# Tuning an antibody against ribosomal protein uS9

The target is uS9, a protein of the small ribosomal subunit, here from Bacteroidota. The site of interest spans several beta strands, nearby loops and a short stretch of helix.

Target sequence: METIINAVGRRKAAVARVYLFKAVSSTPSILINGRNLDQYFPIKELAAKVTDPINTVETGKNYDVKITVNGGGLKGQAEAIRMGISRALVKANADDRKPLKEKKFLTRDAREVERKKFGKRKARRSTQFSKR

Starting antibody Fv: VH: QVQLVQSGAEVKKPGASVKVSCKASGYIASNDAINWVRQAPGQGLEWMGDILFGDGKTQYDKKFQGRVTMTRDTSISTAYMELSRLRSDDTAVYYCARIHKGDSVFYSMDVWGQGTTVTVSS VL: DIQMTQSPSFLSASVGDRVTITCRASQGIYEAVAWYQQKPEKAPKRLIYAADILESGVPSRFSGSGSGTEFTLTISSLQPEDFATYYCQQDWTAPYTFGQGTKLEIK

Predicted complex (target, then binder):
């Protein structure tokens, strides 16, 4: 049996398998381990990590998304899902790569923290995750 | 291989409650769900709800919302379903069943318990 | 909620026959259908999941097909042990509803 598109996202011990299905309703759904998004991630910051890649690209609204995730804690799982969704969106439409790459959603290793950014301190590092 | 073993038959009066246990003989992953399905005599299968084994989160069919409570004890690999304010039309065989998610997004039930007959009569 | 309408409700057939049981979903559910066999006084047994994937240990005479809203279970050559009640189930989203069942009896 073939689903339309699938991809894997990883973060630390968390592994997320993401499947995209062409949406059949006007309000596409996100299901994680059989639960609605808000049921699985009641903390809004974590739920936002799941929706971020979908909202970053125009094609994101075209899919119902079903996800199986295991391992790690909830934050790691949310980040693994973000990567998995992003990789699946790129598989579905290569033009989505650039905006997802610019948001750094395609890499499982966010070692951007270990690299110097631009060489000058950004105005604030005032956001909720350091530099995001 | 996982086996699910359920508690024995129960006879109850209307208005009472029943609690059925479902013990797994093997590993149940944290993202696996234990589902409860009932079958009245001569009738089809009716999904009641499920519980994620790791975090204990539940979802119930609205037909049973307010009367059913599903719990689990991970230390003994056991899930429970309690149905309150019993009526005669709650007479059925109650099954527990595992959804093993593994590497899949298809959530059908791969292992079933043997069933627990609950009879509700005056 | 997603309704699963199964037909026929009752089917009489002979050993060796080819039979087809149909299940229709009230909305599109992709391939999120499983098929179960239940013999009298026994728990159901999963035969097929994801519409067309055969469970390990299930004879190859069983097959499933379909996507979207219409799904079929086919038994290519009935055997005596196949006389049972068959259920489809959608597993796209909760509540994970079942069809009404198809009782397959020997003619």
């Amino acid at each position: 049996m073939e689903t339309i598109i699938n991809a894997v996202g990883r973060r630390k011990a968390a592994v997320a398998r993401v499947y995209l299905f062409k949406a059949v309703s006007s309000t596409p759904s996100i299901l994680i381990n059989g639960r609605n998004l808000d049921q699985y991630f009641p903390i809004k910051e974590l739920a936002a990590k799941v929706t971020d890649p979908i909202n970053t690209v125009e094609t994101g609204k075209n899919y119902d998304v079903k996800i199986t995730v295991n391992g790690g804690g909830l934050k790691g799982q949310a980040e693994a899902i973000r990567m998995g969704i992003s990789r699946a969106l790129v598989k579905a439409n290569a033009d989505d790569r650039k905006p997802l790459k610019e948001k750094k959603f395609l890499t499982r290793d966010a070692r951007e923290v270990e690299r110097k950014k631009f060489g000058k301190r950004k105005a604030r590092r005032s956001t909720q995750f350091s530099k995001r | 291989q996982v086996q699910l073993v359920q508690s024995g038959a129960e006879v109850k009066k209307p208005g009472a409650s029943v609690k059925v246990s479902c013990k797994a003989s093997g590993y149940i992953a944290s993202n696996d769900a234990i589902n409860w399905v009932r079958q009245a005599p001569g009738q089809g299968l009716e999904w009641m709800g499920d519980i994620l084994f790791g975090d204990g989160k539940t979802q119930y069919d609205k037909k049973f919302q307010g009367r059913v409570t599903m719990t689990r004890d991970t230390s003994i690999s056991t899930a429970y379903m309690e149905l309150s304010r019993l009526r005669s039309d709650d007479t059925a065989v109650y099954y527990c069943a595992r959804i093993h998610k593994g590497d899949s997004v298809f959530y059908s039930m791969d292992v079933w318990g043997q069933g627990t007959t609950v009879t509700v009569s005056s | 909620d997603i309704q699963m309408t199964q037909s026929p409700s009752f089917l009489s057939a002979s050993v060796g026959d080819r039979v087809t049981i149909t299940c229709r979903a009230s909305q599109g559910i992709y391939e999120a259908v499983a098929w179960y066999q239940q013999k009298p006084e026994k728990a159901p047994k999963r035969l097929i999941y994801a519409a067309d994937i055969l469970e390990s240990g299930v004879p190859s005479r069983f097959s499933g097909s379909g996507s979207g809203t219409e799904f079929t279970l086919t038994i290519s050559s009935l055997q005596p042990e196949d006389f049972a009640t068959y259920y489809c189930q959608q597993d796209w989203t909760a509540p994970y509803t079942f069809g009404q069942g198809t009782k397959l009896e020997i003619k």

Antibody residues are marked HC (heavy chain) or LC (light chain) and numbered sequentially along each chain. All structures and mutation effects here come from computational prediction, not measurement. Each trial modifies the best design so far, the incumbent, and is compared with it.

## Trial 1: HC D103P and LC D52R

Proline replaces an aspartate in CDR-H3, and arginine replaces another in CDR-L2. The starting design has no reliable pose, so their original contacts are unknown. The pair is computed to be unfavorable. The pose stays uncertain, and neither mutation can be blamed alone.

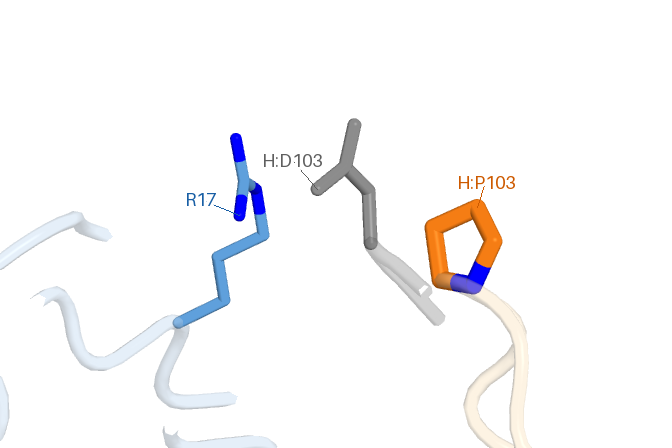
HC D103P near target R17, with the old side chain gray, the new one orange and target residues blue. Only one of the repeated predictions is pictured each time, with dashes for its possible hydrogen bonds; only those that persist from model to model count as bonds in the text.

## Trial 2: LC Y30L

Leucine removes an aromatic ring and hydroxyl from CDR-L1. The predicted effect is negative, and there are no dependable contacts to explain it.

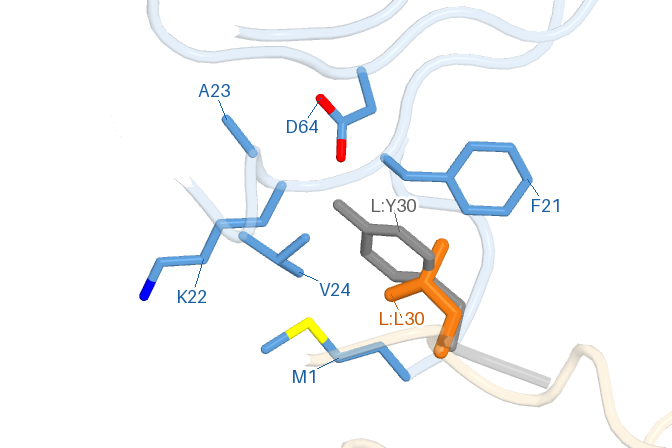
LC Y30L with target F21, K22, V24 and D64.

## Trial 3: LC Y96D

A CDR-L3 tyrosine becomes a small, charged aspartate. This variant is expected to be a weaker binder. Its placement is too uncertain to suggest why.

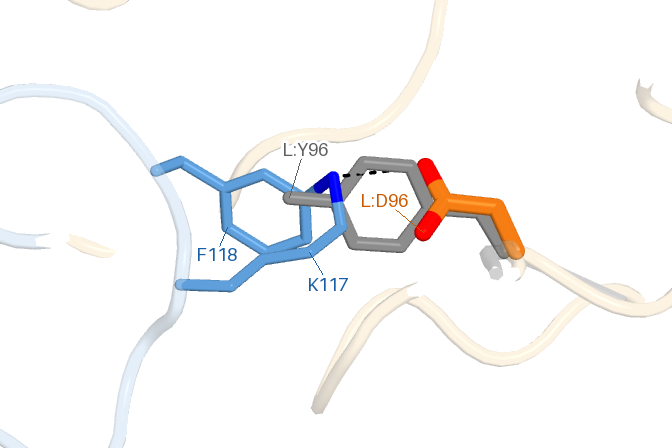
LC Y96D near target K117 and F118, with the old binder overlaid on the new pose.

## Trial 4: HC L52K and LC Y30D

CDR-H2 gains a positive charge and CDR-L1 a negative one. Together they are predicted to destabilize the complex. No trustworthy pose emerges, and their effects cannot be separated.

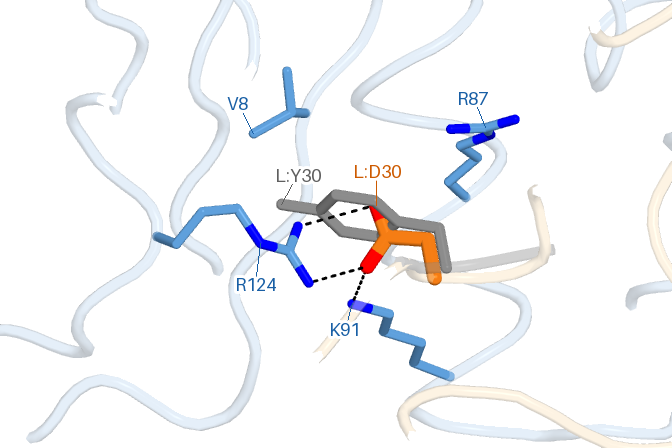
LC Y30D near target V8, R87, K91 and R124, with the old binder overlaid on the new pose.

## Trial 5: LC G28Q

Glutamine replaces a flexible glycine in CDR-L1. The mutation is computed to be unfavorable, again without a structural explanation. The starting design remains the incumbent.

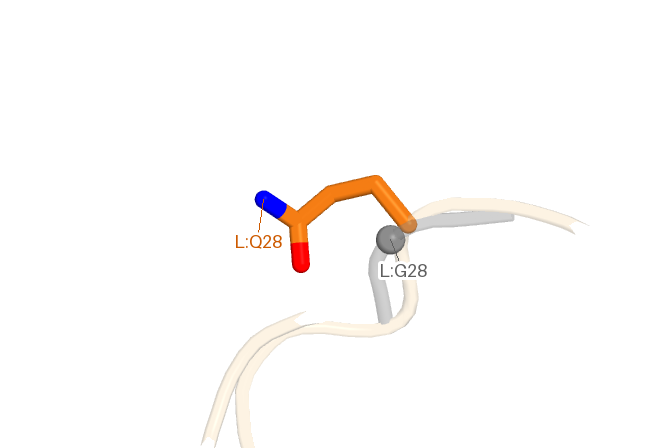
LC G28Q, with the old binder overlaid on the new pose and no target residue close enough to draw.

## Trial 6: HC K101Y

A CDR-H3 lysine, its contacts unknown, becomes tyrosine. The predicted effect is large and positive, making this the incumbent. The antibody now has a well-defined pose, in which the tyrosine lies against target N33, G34 and T68 and hydrogen bonds to the N33 backbone. A flat, neutral ring probably suits this patch of small residues better than a flexible, charged chain.

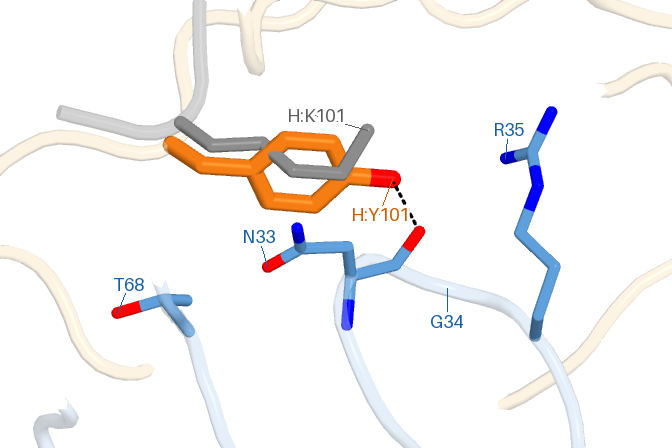
HC K101Y with target N33, G34, R35 and T68.

## Trial 7: LC Y30V

Valine replaces a tyrosine that, in the incumbent, touches target F21 and V24 and hydrogen bonds to D64 and the K22 backbone. The variant is expected to be a much weaker binder. Valine keeps only the F21 contact, and HC Y107 loses its packing against target K66. The short, nonpolar side chain apparently cannot bridge loop and strand as tyrosine does.

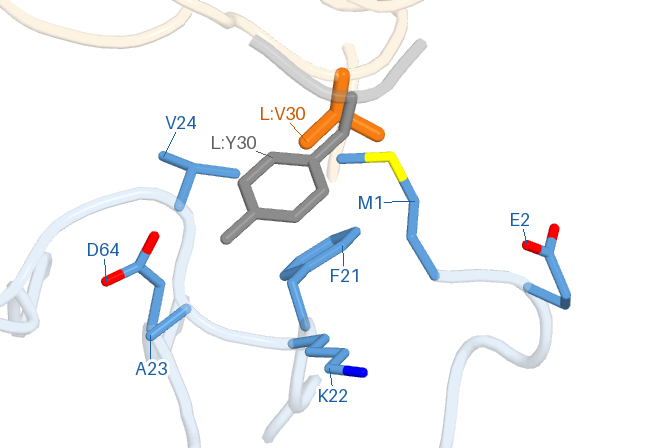
LC Y30V with target F21, K22, V24 and D64.

## Trial 8: HC I51L

A CDR-H2 isoleucine that only grazes target R35 becomes leucine. The predicted effect is about neutral, and the incumbent stays. Leucine likewise skims R35, while LC S67 picks up a contact with target M1. So marginal a position may do little to distinguish the two isomers.

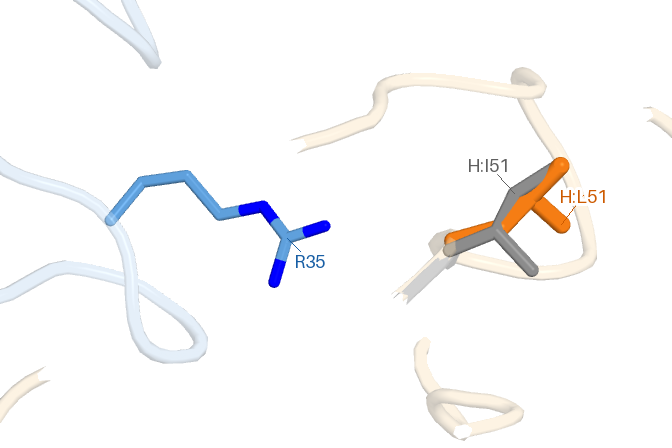
HC I51L beside target R35.

## Trial 9: LC W92L

Leucine replaces a CDR-L3 tryptophan resting against target F21, L31, D64 and K66. The mutation is predicted to destabilize the complex greatly, and the antibody can no longer be placed reliably. Leucine is hydrophobic too, but probably lacks the breadth to cover this stretch of strands.

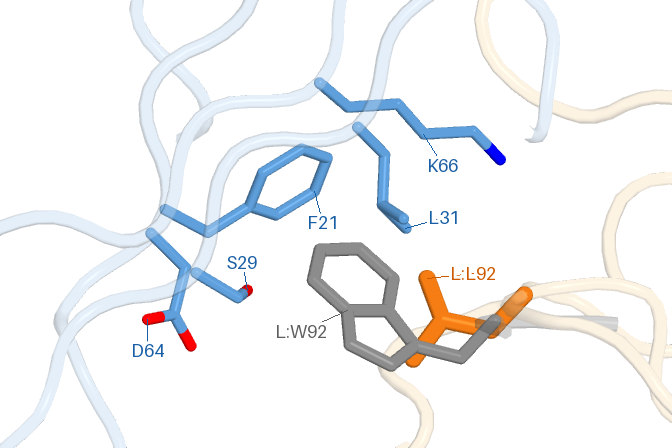
LC W92L with target F21, S29, L31, D64 and K66.

## Trial 10: HC D55N and HC K57I

Both mutations remove a charge from CDR-H2. HC D55 has no consistent target contact. HC K57 leans on target Y40, hydrogen bonds to that residue's backbone, and uses its own backbone to bond with target R35.

The pair is computed to be favorable and is carried forward. Isoleucine gives up the bond to Y40 but keeps the packing and the R35 bond, while asparagine brushes target Y40 and L74. A hydrophobic side chain may suit the Y40 ring while sparing R35 a like-charged neighbor, though neither mutation is tested alone.

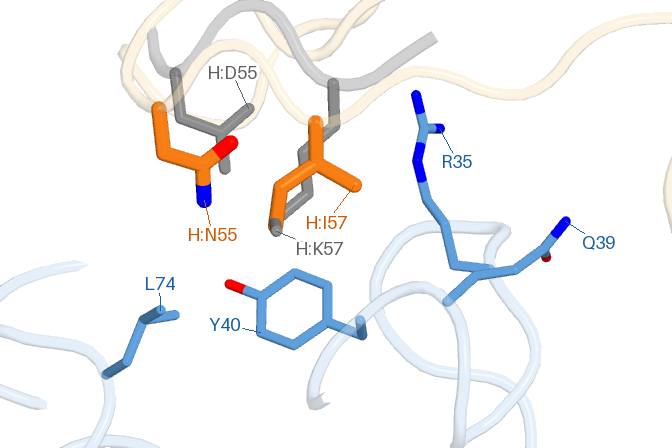
HC K57I and HC D55N with target R35, Q39, Y40 and L74.

## Trial 11: LC Y30Q

Glutamine takes the place of the tyrosine that touches target F21 and hydrogen bonds to D64 and the K22 backbone. A weaker binder is expected. Glutamine reaches F21 but makes neither bond. Target K66 gains contacts with HC V105 and LC W92 while losing HC Y107. Polarity alone seems insufficient, perhaps because the rigid ring holds tyrosine's hydroxyl where it can bond.

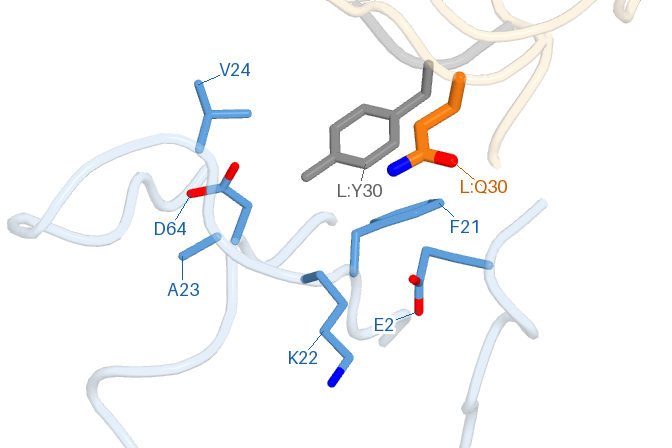
LC Y30Q with target F21, K22, V24 and D64.

## Trial 12: LC Y30H and LC W92F

Two aromatics become smaller rings. LC Y30 contacts target F21, K22 and D64, while LC W92 covers target F21, L31, D64 and K66. The predicted effect is negative, so the incumbent stands.

Histidine keeps the K22 backbone bond and touches target E2, F21, V24 and D64, but loses the D64 hydrogen bond. Phenylalanine meets only V24, leaving all of tryptophan's partners. Either loss could be responsible.

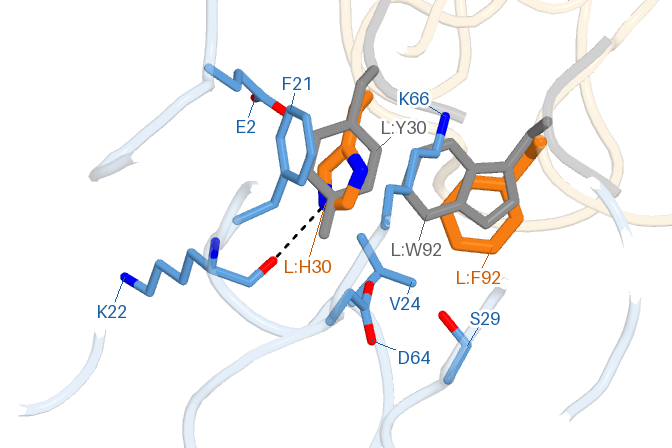
LC Y30H and LC W92F with target F21, K22, V24, D64 and K66.

## Trial 13: HC V105P

Proline replaces a CDR-H3 valine that sits against target Y19 and F21. The mutation is predicted to stabilize the complex and joins the incumbent.

Proline keeps both contacts and adds packing and a backbone hydrogen bond to target K66. HC Y107 and the LC W92 backbone also gain bonds to K66, and the HC S104 backbone gains one to Y19, although HC N31 loses its bond to the target V69 backbone. Proline restricts backbone rotation, so it plausibly holds the loop in a shape that fits the strands.

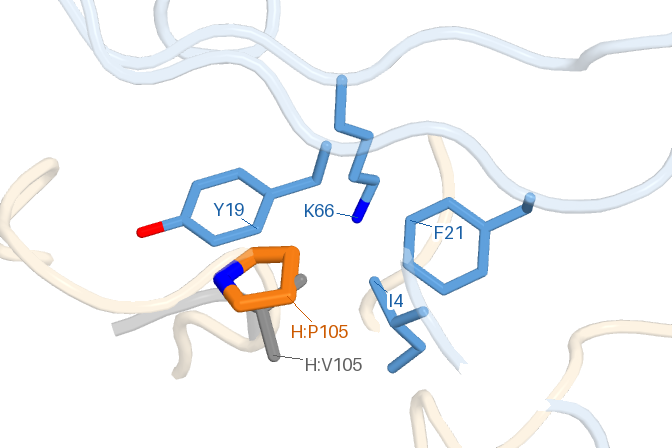
HC V105P with target I4, Y19, F21 and K66.

## Trial 14: HC Y101T and HC D103V

Two CDR-H3 positions receive small, branched side chains. HC Y101 lies across target N33, G34 and T68, while HC D103 forms a salt bridge with target R17 and bonds through its backbone to Y19. The combination is computed to be unfavorable and is dropped.

Threonine touches only T68. Valine still contacts R17 and keeps the backbone bond, but cannot form the salt bridge. Nearby, HC G102 and HC Y107 lose hydrogen bonds and HC F106 leaves target F21. The loop's fit seems to loosen, and either mutation could contribute.

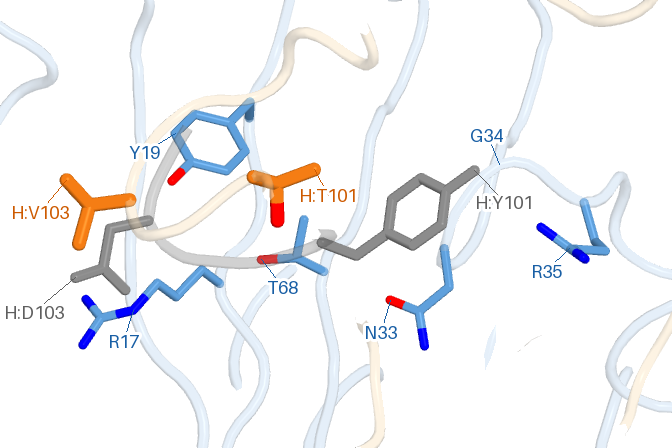
HC D103V and HC Y101T with target R17, Y19, N33, G34 and T68.

## The best design and what uS9 asks of a binder

The best design comes from trial 13 and carries HC D55N, K57I, K101Y and V105P. It has a confidently modelled interface and is expected to be a much stronger binder than the start.

Final sequence: VH: QVQLVQSGAEVKKPGASVKVSCKASGYIASNDAINWVRQAPGQGLEWMGDILFGNGITQYDKKFQGRVTMTRDTSISTAYMELSRLRSDDTAVYYCARIHYGDSPFYSMDVWGQGTTVTVSS VL: DIQMTQSPSFLSASVGDRVTITCRASQGIYEAVAWYQQKPEKAPKRLIYAADILESGVPSRFSGSGSGTEFTLTISSLQPEDFATYYCQQDWTAPYTFGQGTKLEIK

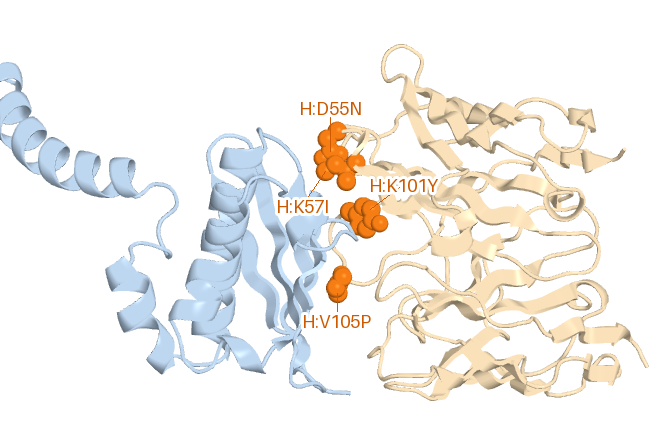
The final complex, with the target pale blue, the binder pale orange and side chains that differ from the start as orange spheres.

In CDR-H3, the predictions favor tyrosine at HC 101 over target N33, G34 and T68, and proline at HC 105 against target Y19, F21 and K66. Aspartate at HC 103 looks worth keeping opposite target R17, though it is only ever changed alongside another residue. In CDR-H2, near target R35 and Y40, neutral HC N55 and hydrophobic HC I57 are favored as a pair.

On the light chain, the predictions favor large aromatics around target F21: tyrosine at LC 30 to bond with K22 and D64, and tryptophan at LC 92 to cover the strands. They argue against shrinking either ring, trading it for an aliphatic side chain, or leaving lysine at HC 101.